A tryptophan stood at the end of a strand in our target, the N-terminal of MaoC-like dehydratase domain-containing protein from Croceicoccus, next to a largely hydrophobic helical surface. Against this site we had a minibinder of 94 residues.

The target sequence was: MNPSRNAAPPVAGQVLAAGRYAIDDAADERIRRLAKAGPRRGDEAHAGFALALALGGIGVPIRDIFERCGLDFDAGAVLGSCSVDWDRPLTVGHDYAVTATLASLNRKASRRFGAADHLILSFAIDDEDGLCATVRTTTIVPVAKAAA

The binder started as: KRRIDLKIIETDDPPFFYAHVTGDSDDSVDVFSFMIIVYIILFGYDDDDVDEPKPPPPEKKKKSDDDGEEFYEVKLPLKKKKKPVDFSDFLSSL

In silico complex, binder last:
């Protein structure tokens, strides 16, 4: 057993994972169908790709990010909030780099759980010309596992 | 520049999922479409949901004060939890 990797606390600003994803026509057509969206305007990819890339485009499953932060994804993690800032729209036919960074991790009292960890992640989505979008998520992870 | 903010308002036992969504967009269709994807990422996709009629787009609302930020309140059916959903699965399914 090697708990030493998980014994070090995560550090704000630490890069947790990075990956790449290319948005093609078929993927955009499928996301738009699922989202009940209208026709694509030019080559602008559906806005939902920002969150999809953030959570799925980092080269590892998102649950690994929780493990790297010392958290148990299966304890009932829930999304509390999300924001997306686009400097430029995402574009069909483009290849993106996605980088997940720890913004903060704080344990807070929770009426529902006794205590919960509030994990804030920041995801940068870049093309070859630079930053296109930034996604931030707040996830609430119960600590009540010891009480159960 | 464009911005969407999403805050989950109630995730406990009503039959509906509530979210407040704010943004710098004039287009309520884009906000609703975005929230459908958020919902699928968080709760997964069910073949039975394909046959449901498209709900109407949400209407803009204002907070209680005169300078209050406009927002959309999005209300989607709360599904019973299945297995824990890895939020990464959606992208790989496209």
């Amino acid at each position: 057993m090697n708990p030493s990797r998980n014994a070090a606390p995560p550090v704000a600003g630490q890069v947790l994972a990075a990956g790449r994803y290319a948005i093609d026509d078929a993927a955009d057509e499928r996301i738009r169908r699922l989202a009940k969206a209208g026709p694509r305007r030019g080559d602008e990819a559906h806005a939902g790709f920002a969150l999809a890339l953030a959570l799925g485009g980092i080269g590892v499953p998102i649950r690994d990010i929780f493990e790297r932060c010392g958290l148990d994804f299966d304890a009932g993690a829930v999304l509390g909030s999300c924001s997306v800032d686009w400097d430029r729209p995402l574009t069909v036919g483009h290849d993106y780099a996605v980088t997940a960074t720890l913004a903060s991790l704080n344990r807070k009292a929770s009426r529902r759980f006794g205590a919960a960890d509030h994990l804030i992640l920041s995801f940068a989505i870049d093309d070859e010309d630079g930053l296109c979008a930034t996604v931030r998520t707040t996830t609430i992870v119960p600590v009540a596992k010891a009480a159960a | 520049k464009r911005r969407i903010d999403l805050k989950i308002i109630e995730t406990d036992d009503p039959p509906f999922f509530y979210a407040h969504v704010t943004g710098d967009s004039d287009d309520s269709v884009d906000v609703f479409s975005f929230m459908i994807i958020v919902y699928i990422i968080l709760f997964g996709y069910d073949d039975d949901d394909v046959d449901e009629p498209k709900p109407p787009p949400p209407e803009k609302k204002k907070k209680s004060d005169d300078d209050g930020e406009e927002f959309y309140e999005v209300k989607l059916p709360l599904k019973k939890k299945k297995k824990p959903v890895d939020f990464s699965d959606f992208l790989s399914s496209l």

The structures, and whether binding rose or fell, came from computation, with no measurement to confirm them.

In the starting model, the binder's first strand paired with the target strand running from G80 to that tryptophan, W86. Its first helix lay across the target's L34, A35 and L51, and its short second helix met the target's I31, F49 and A52. A script chose the changes, and each mutant was built on and compared with the best design so far, the reference.

We began with S33->H + Y45->F + K54->Q + L91->W, a poorer predicted binder. Histidine lost the serine's hydrogen bond to the target's H46, phenylalanine left the target's L34, and glutamine dropped a hydrogen bond to the target's K36 backbone. Tryptophan kept most of the leucine's contacts, but the pose shifted, and no single change could be blamed.

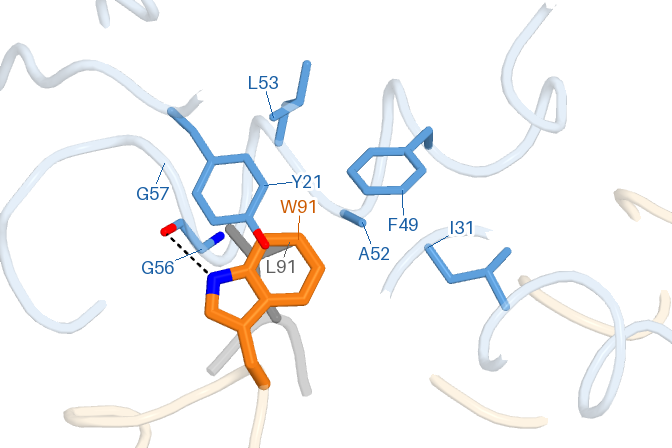
L91->W is shown with target residues including Y21, F49, A52 and G56, the old side chain in gray, the new in orange and the target's residues in blue. Throughout, dashed lines are the polar contacts of just the one model drawn; the discussion ignores those that don't recur across predictions.

R3->I + I4->V + Y45->D + F87->K was a far poorer predicted binder. The model could not place it reliably, so we had only the old contacts to reason from. The binder's R3 had formed a salt bridge with the target's D85, and its F87 had rested against the target's L55, I62 and F73. Putting a charged lysine among those hydrophobic side chains was one plausible cost.

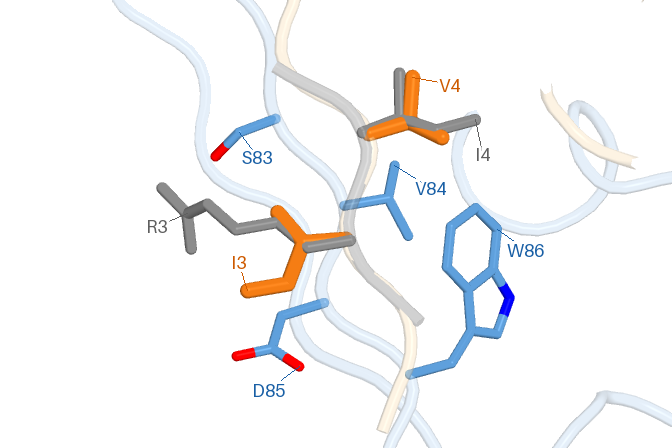
I4->V and R3->I are shown with the target's S83, V84, D85 and W86.

With R2->W + I36->L + S88->L + L91->V we got a poorer predicted binder. The first two changes preserved their contacts. Leucine at 88, having no hydroxyl, lost the serine's hydrogen bonds to the target's backbone at L55 and I62, while the shorter valine no longer reached the target's F49 and L53.

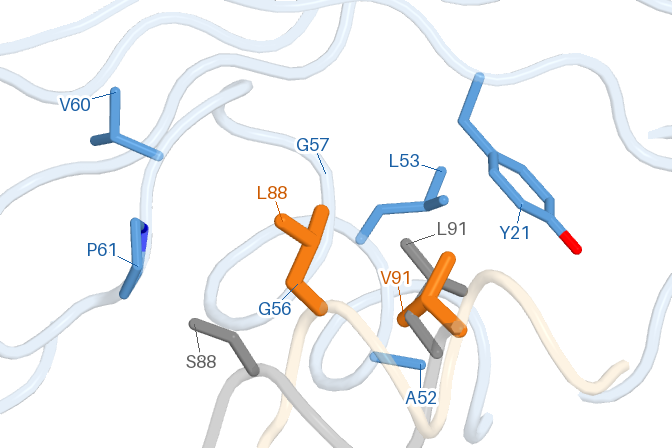
L91->V and S88->L are shown with the target's Y21, A52, L53 and G56.

D12->E + D86->T also gave a poorer predicted binder. Binder position 12 made no lasting contact either way, and threonine gave up the aspartate's faint touch on the target's P61, I62 and R63. Removing a negative charge near that arginine may have mattered, though the contacts said little.

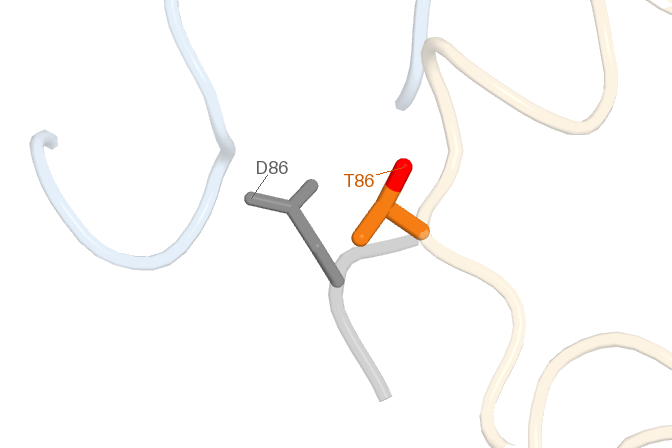
D86->T is shown with the old binder laid onto the new pose and no target residue near enough to draw.

L6->V + I36->V made a better predicted binder and became the reference. Valine at 6 kept the backbone pairing and packing with the target's C82, and valine at 36 held the target's A35 while releasing K36. Valine generally suits strands, which may have helped at 6, but no new contact explained the gain.

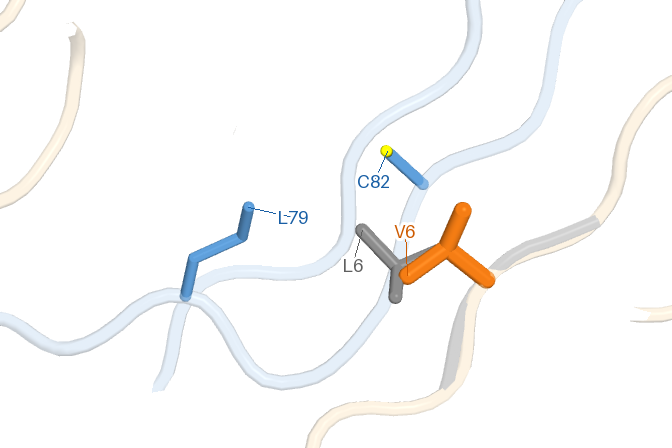
L6->V is shown with the target's L79 and C82.

The mutant I9->L + L91->E was a poorer predicted binder. Position 9 stayed off the interface. The binder's L91 had nestled among the target's Y21, F49, A52, L53 and G56, whereas glutamate left them all and only grazed the target's D24. A charge was probably unwelcome in so hydrophobic a pocket.

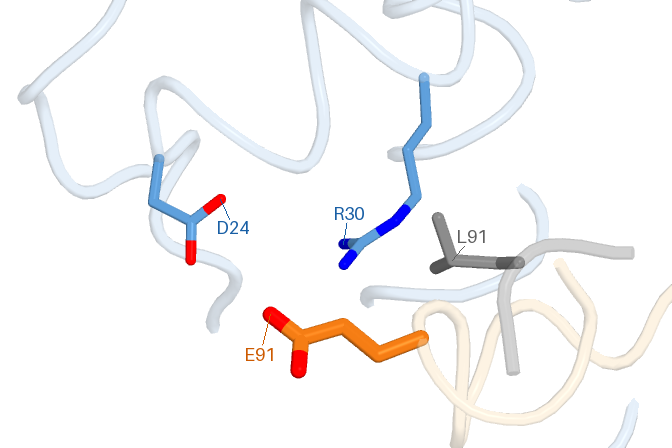
L91->E is shown with the target's D24 and R30, the old binder laid onto the new pose.

L91->F + S93->T produced a poorer predicted binder as well. Phenylalanine touched the same target residues as leucine, and threonine brushed the target's R30 just as serine had. Contacts along the binder's first helix rearranged, but nothing clearly accounted for the result. Perhaps the rigid ring fitted less comfortably.

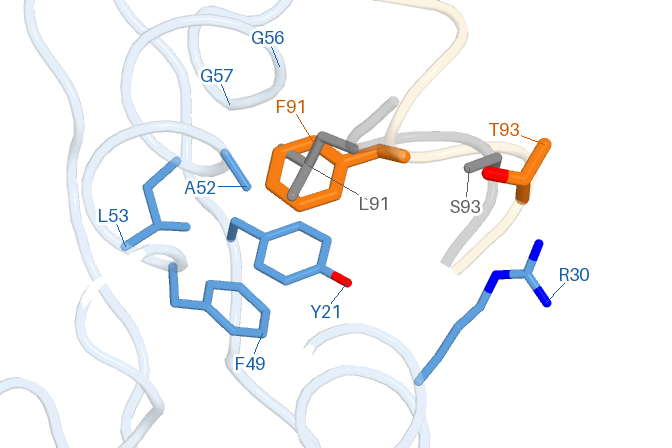
L91->F and S93->T are shown with the target's Y21, R30, F49 and A52.

Next came K7->E + D51->E + P55->E + F90->Y, a poorer predicted binder. The three glutamates made little or no contact, and the binder loop around 51 lost hydrogen bonds to the target's K36. The binder's F90 had lain against the target's I31, L34 and A52, and tyrosine retained only L34.

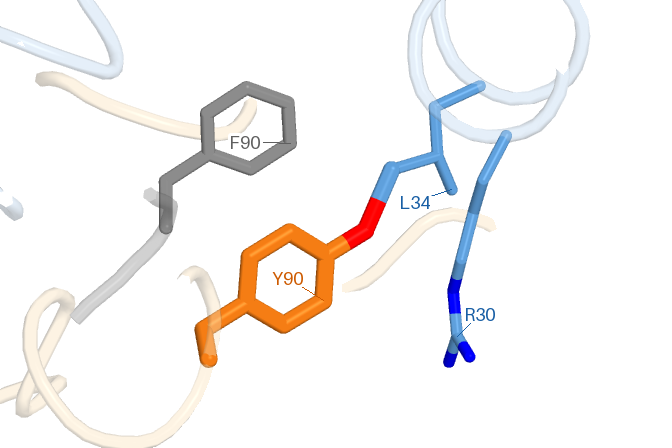
F90->Y is shown with the target's R30 and L34, the old binder laid onto the new pose.

R2->H + F90->Y was likewise a poorer predicted binder. Histidine stayed paired with the target's W86 but lost the salt bridge that arginine made to the target's E44 in this reference. Tyrosine only skimmed the target's I31. It had now withdrawn in two mutants, suggesting that its hydroxyl suited this nonpolar patch badly.

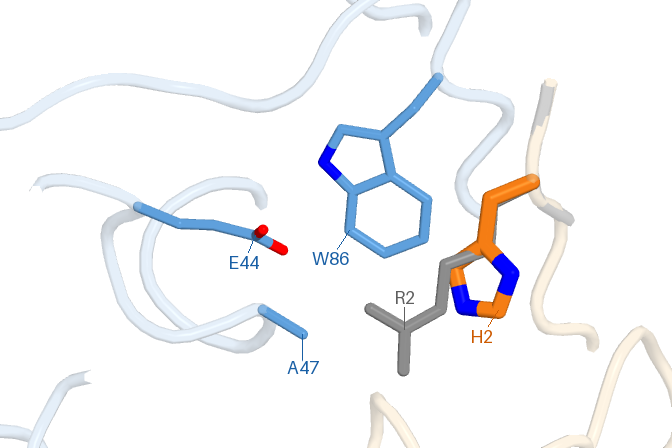
R2->H is shown with the target's E44, A47 and W86.

From R3->F + L91->M we obtained a poorer predicted binder. Phenylalanine still leaned on the target's D85 but could offer it no polar partner. Methionine, although hydrophobic, let go of the target's F49 and L53. Either loss could have been responsible.

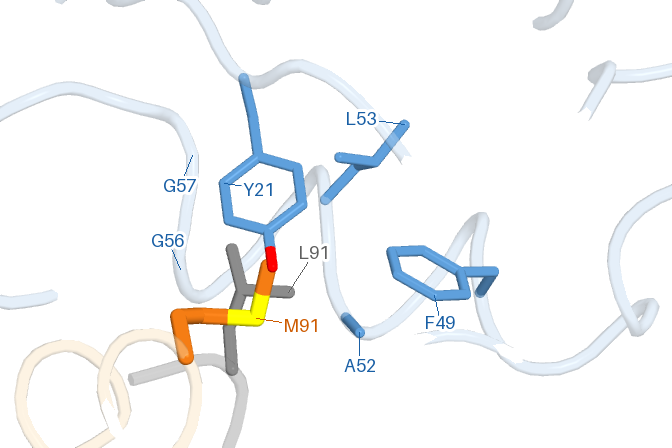
L91->M is shown with the target's Y21, F49, A52 and L53.

R2->S + S33->D + I41->L + L94->M was a poorer predicted binder. Serine kept the backbone pairing with the target's W86 but lost both the packing against it and the salt bridge to E44. Aspartate lost the hydrogen bond to the target's H46, and leucine traded the target's A52 for L55. Methionine abandoned the target's A27, R30, I31 and F49, so the losses were widely spread.

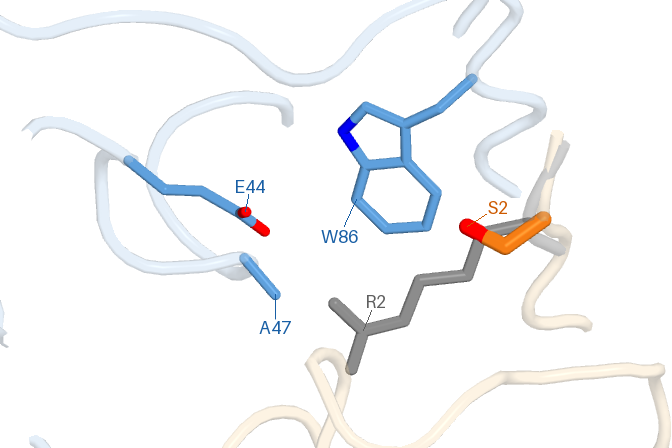
R2->S is shown with the target's E44, A47 and W86.

K7->L + I37->L turned out to be a poorer predicted binder. Position 7 remained marginal. At 37, leucine kept the target's I31 and G48 but lost L34 and A35. Since leucine and isoleucine differ only in where they branch, shape seemed to count here.

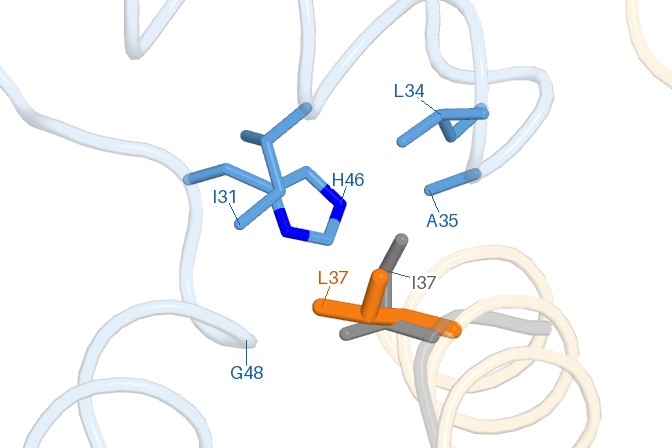
I37->L is shown with the target's I31, L34, A35 and G48.

With S88->G + L91->Q we had a far poorer predicted binder. Glycine lost the serine's contacts with the target's P61 and I62, and glutamine touched only the target's G56. A polar side chain at the pocket and a flexible glycine in the same short helix may together have loosened this end of the binder.

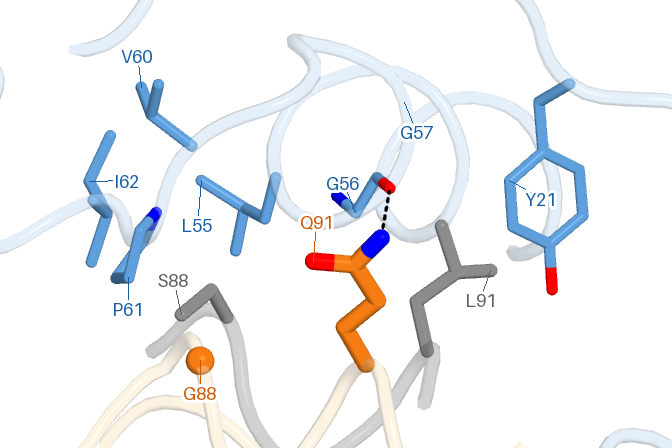
L91->Q and S88->G are shown with the target's Y21, G56, P61 and I62.

V29->E + D51->W was a better predicted binder, and took over as the reference. Glutamate, like valine, had no stable partner, and tryptophan only brushed the target's K36, as aspartate had. The binder's F32 gained contact with that lysine, but backbone hydrogen bonds to it were lost, as was a salt bridge from the binder's D86 to the target's R63. The contacts left this gain unexplained.

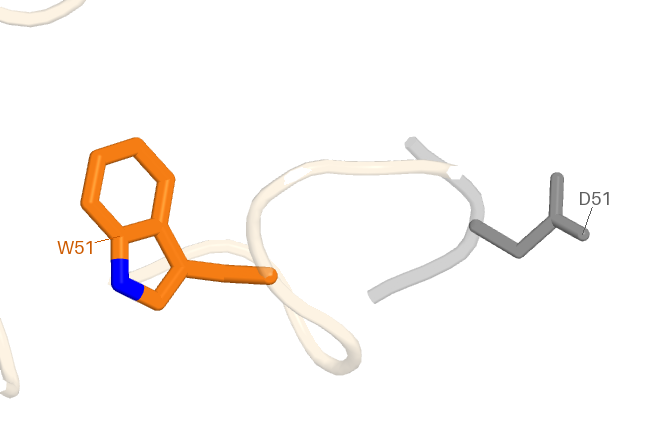
D51->W is shown with the old binder laid onto the new pose and no target residue within drawing range.

R3->N + S33->T + I40->H + F87->W gave a better predicted binder and was carried forward. Asparagine replaced the salt bridge with hydrogen bonds to the target's D85 and the backbone of V84. Threonine kept the bond to the target's H46, and histidine stayed against the target's L34. Tryptophan left the target's I62 but held L55 and F73 and reached V78, L79 and T139, while the neighbouring binder residue D86 regained its salt bridge. The larger ring plausibly filled this hollow better, though it was never tested alone.

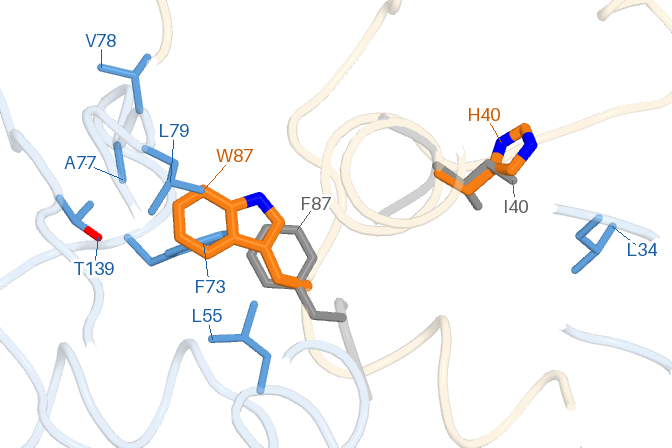
F87->W and I40->H are shown with the target's L34, L55, F73, V78, L79 and T139.

D5->E + E29->D was neither a better nor a poorer predicted binder, so the reference stood. The longer glutamate at 5 settled against the target's S83, and the shorter aspartate at 29 lost a faint contact with the target's K36. Both changes preserved charge at the fringe of the interface.

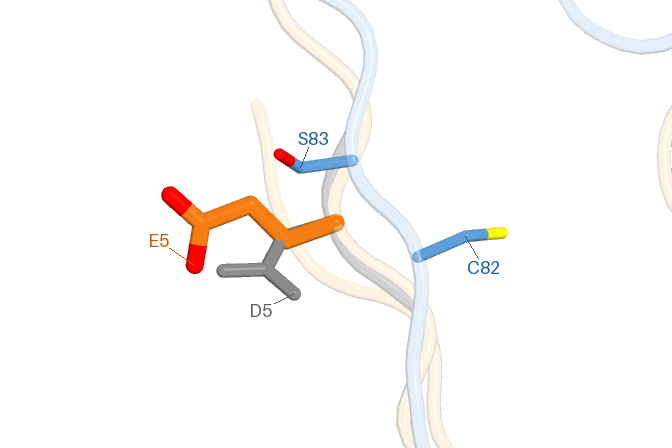
D5->E is shown with the target's C82 and S83.

The best design overall thus carried R3->N + L6->V + V29->E + S33->T + I36->V + I40->H + D51->W + F87->W. It was a far better predicted binder than the start, with a confidently modelled interface.

Its sequence was: KRNIDVKIIETDDPPFFYAHVTGDSDDSEDVFTFMVIVYHILFGYDDDDVWEPKPPPPEKKKKSDDDGEEFYEVKLPLKKKKKPVDWSDFLSSL

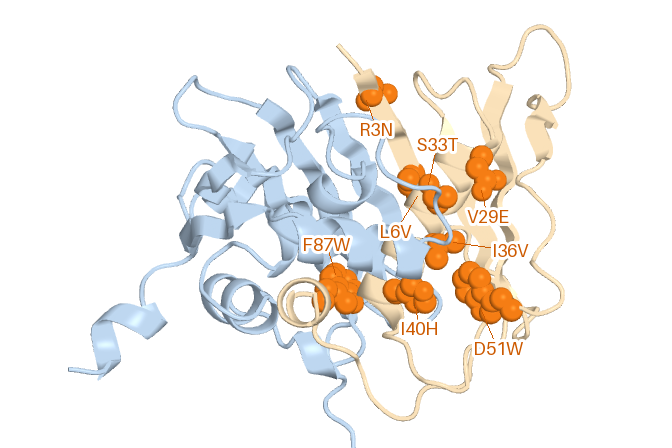
The whole final complex is shown with the target in pale blue, the binder in pale orange and the side chains that differ from the start as orange spheres.

So what did this target want? Bearing in mind that changes always came in groups, the predictions favored a binder strand pairing with the target's G80, C82, V84 and W86. On it they favored arginine at 2 for the target's E44, a polar partner at 3 for the target's D85, and compact hydrophobic residues at 4 and 6. In the binder's first helix, they favored a small hydroxyl side chain at 33 for the target's H46, isoleucine at 37, and nonpolar neighbours at 34, 38 and 41 to cover the surface around the target's G48 and L51.

Toward the binder's far end, they favored aspartate at 86 for the target's R63, a large aromatic at 87, serine at 88, phenylalanine at 90, and leucines at 91 and 94 against the target's F49. The choices to avoid, by these predictions, were lysine at 87, tyrosine at 90, and above all a charged or polar residue at 91, where even the hydrophobic substitutes for leucine appeared only in poorer predicted binders.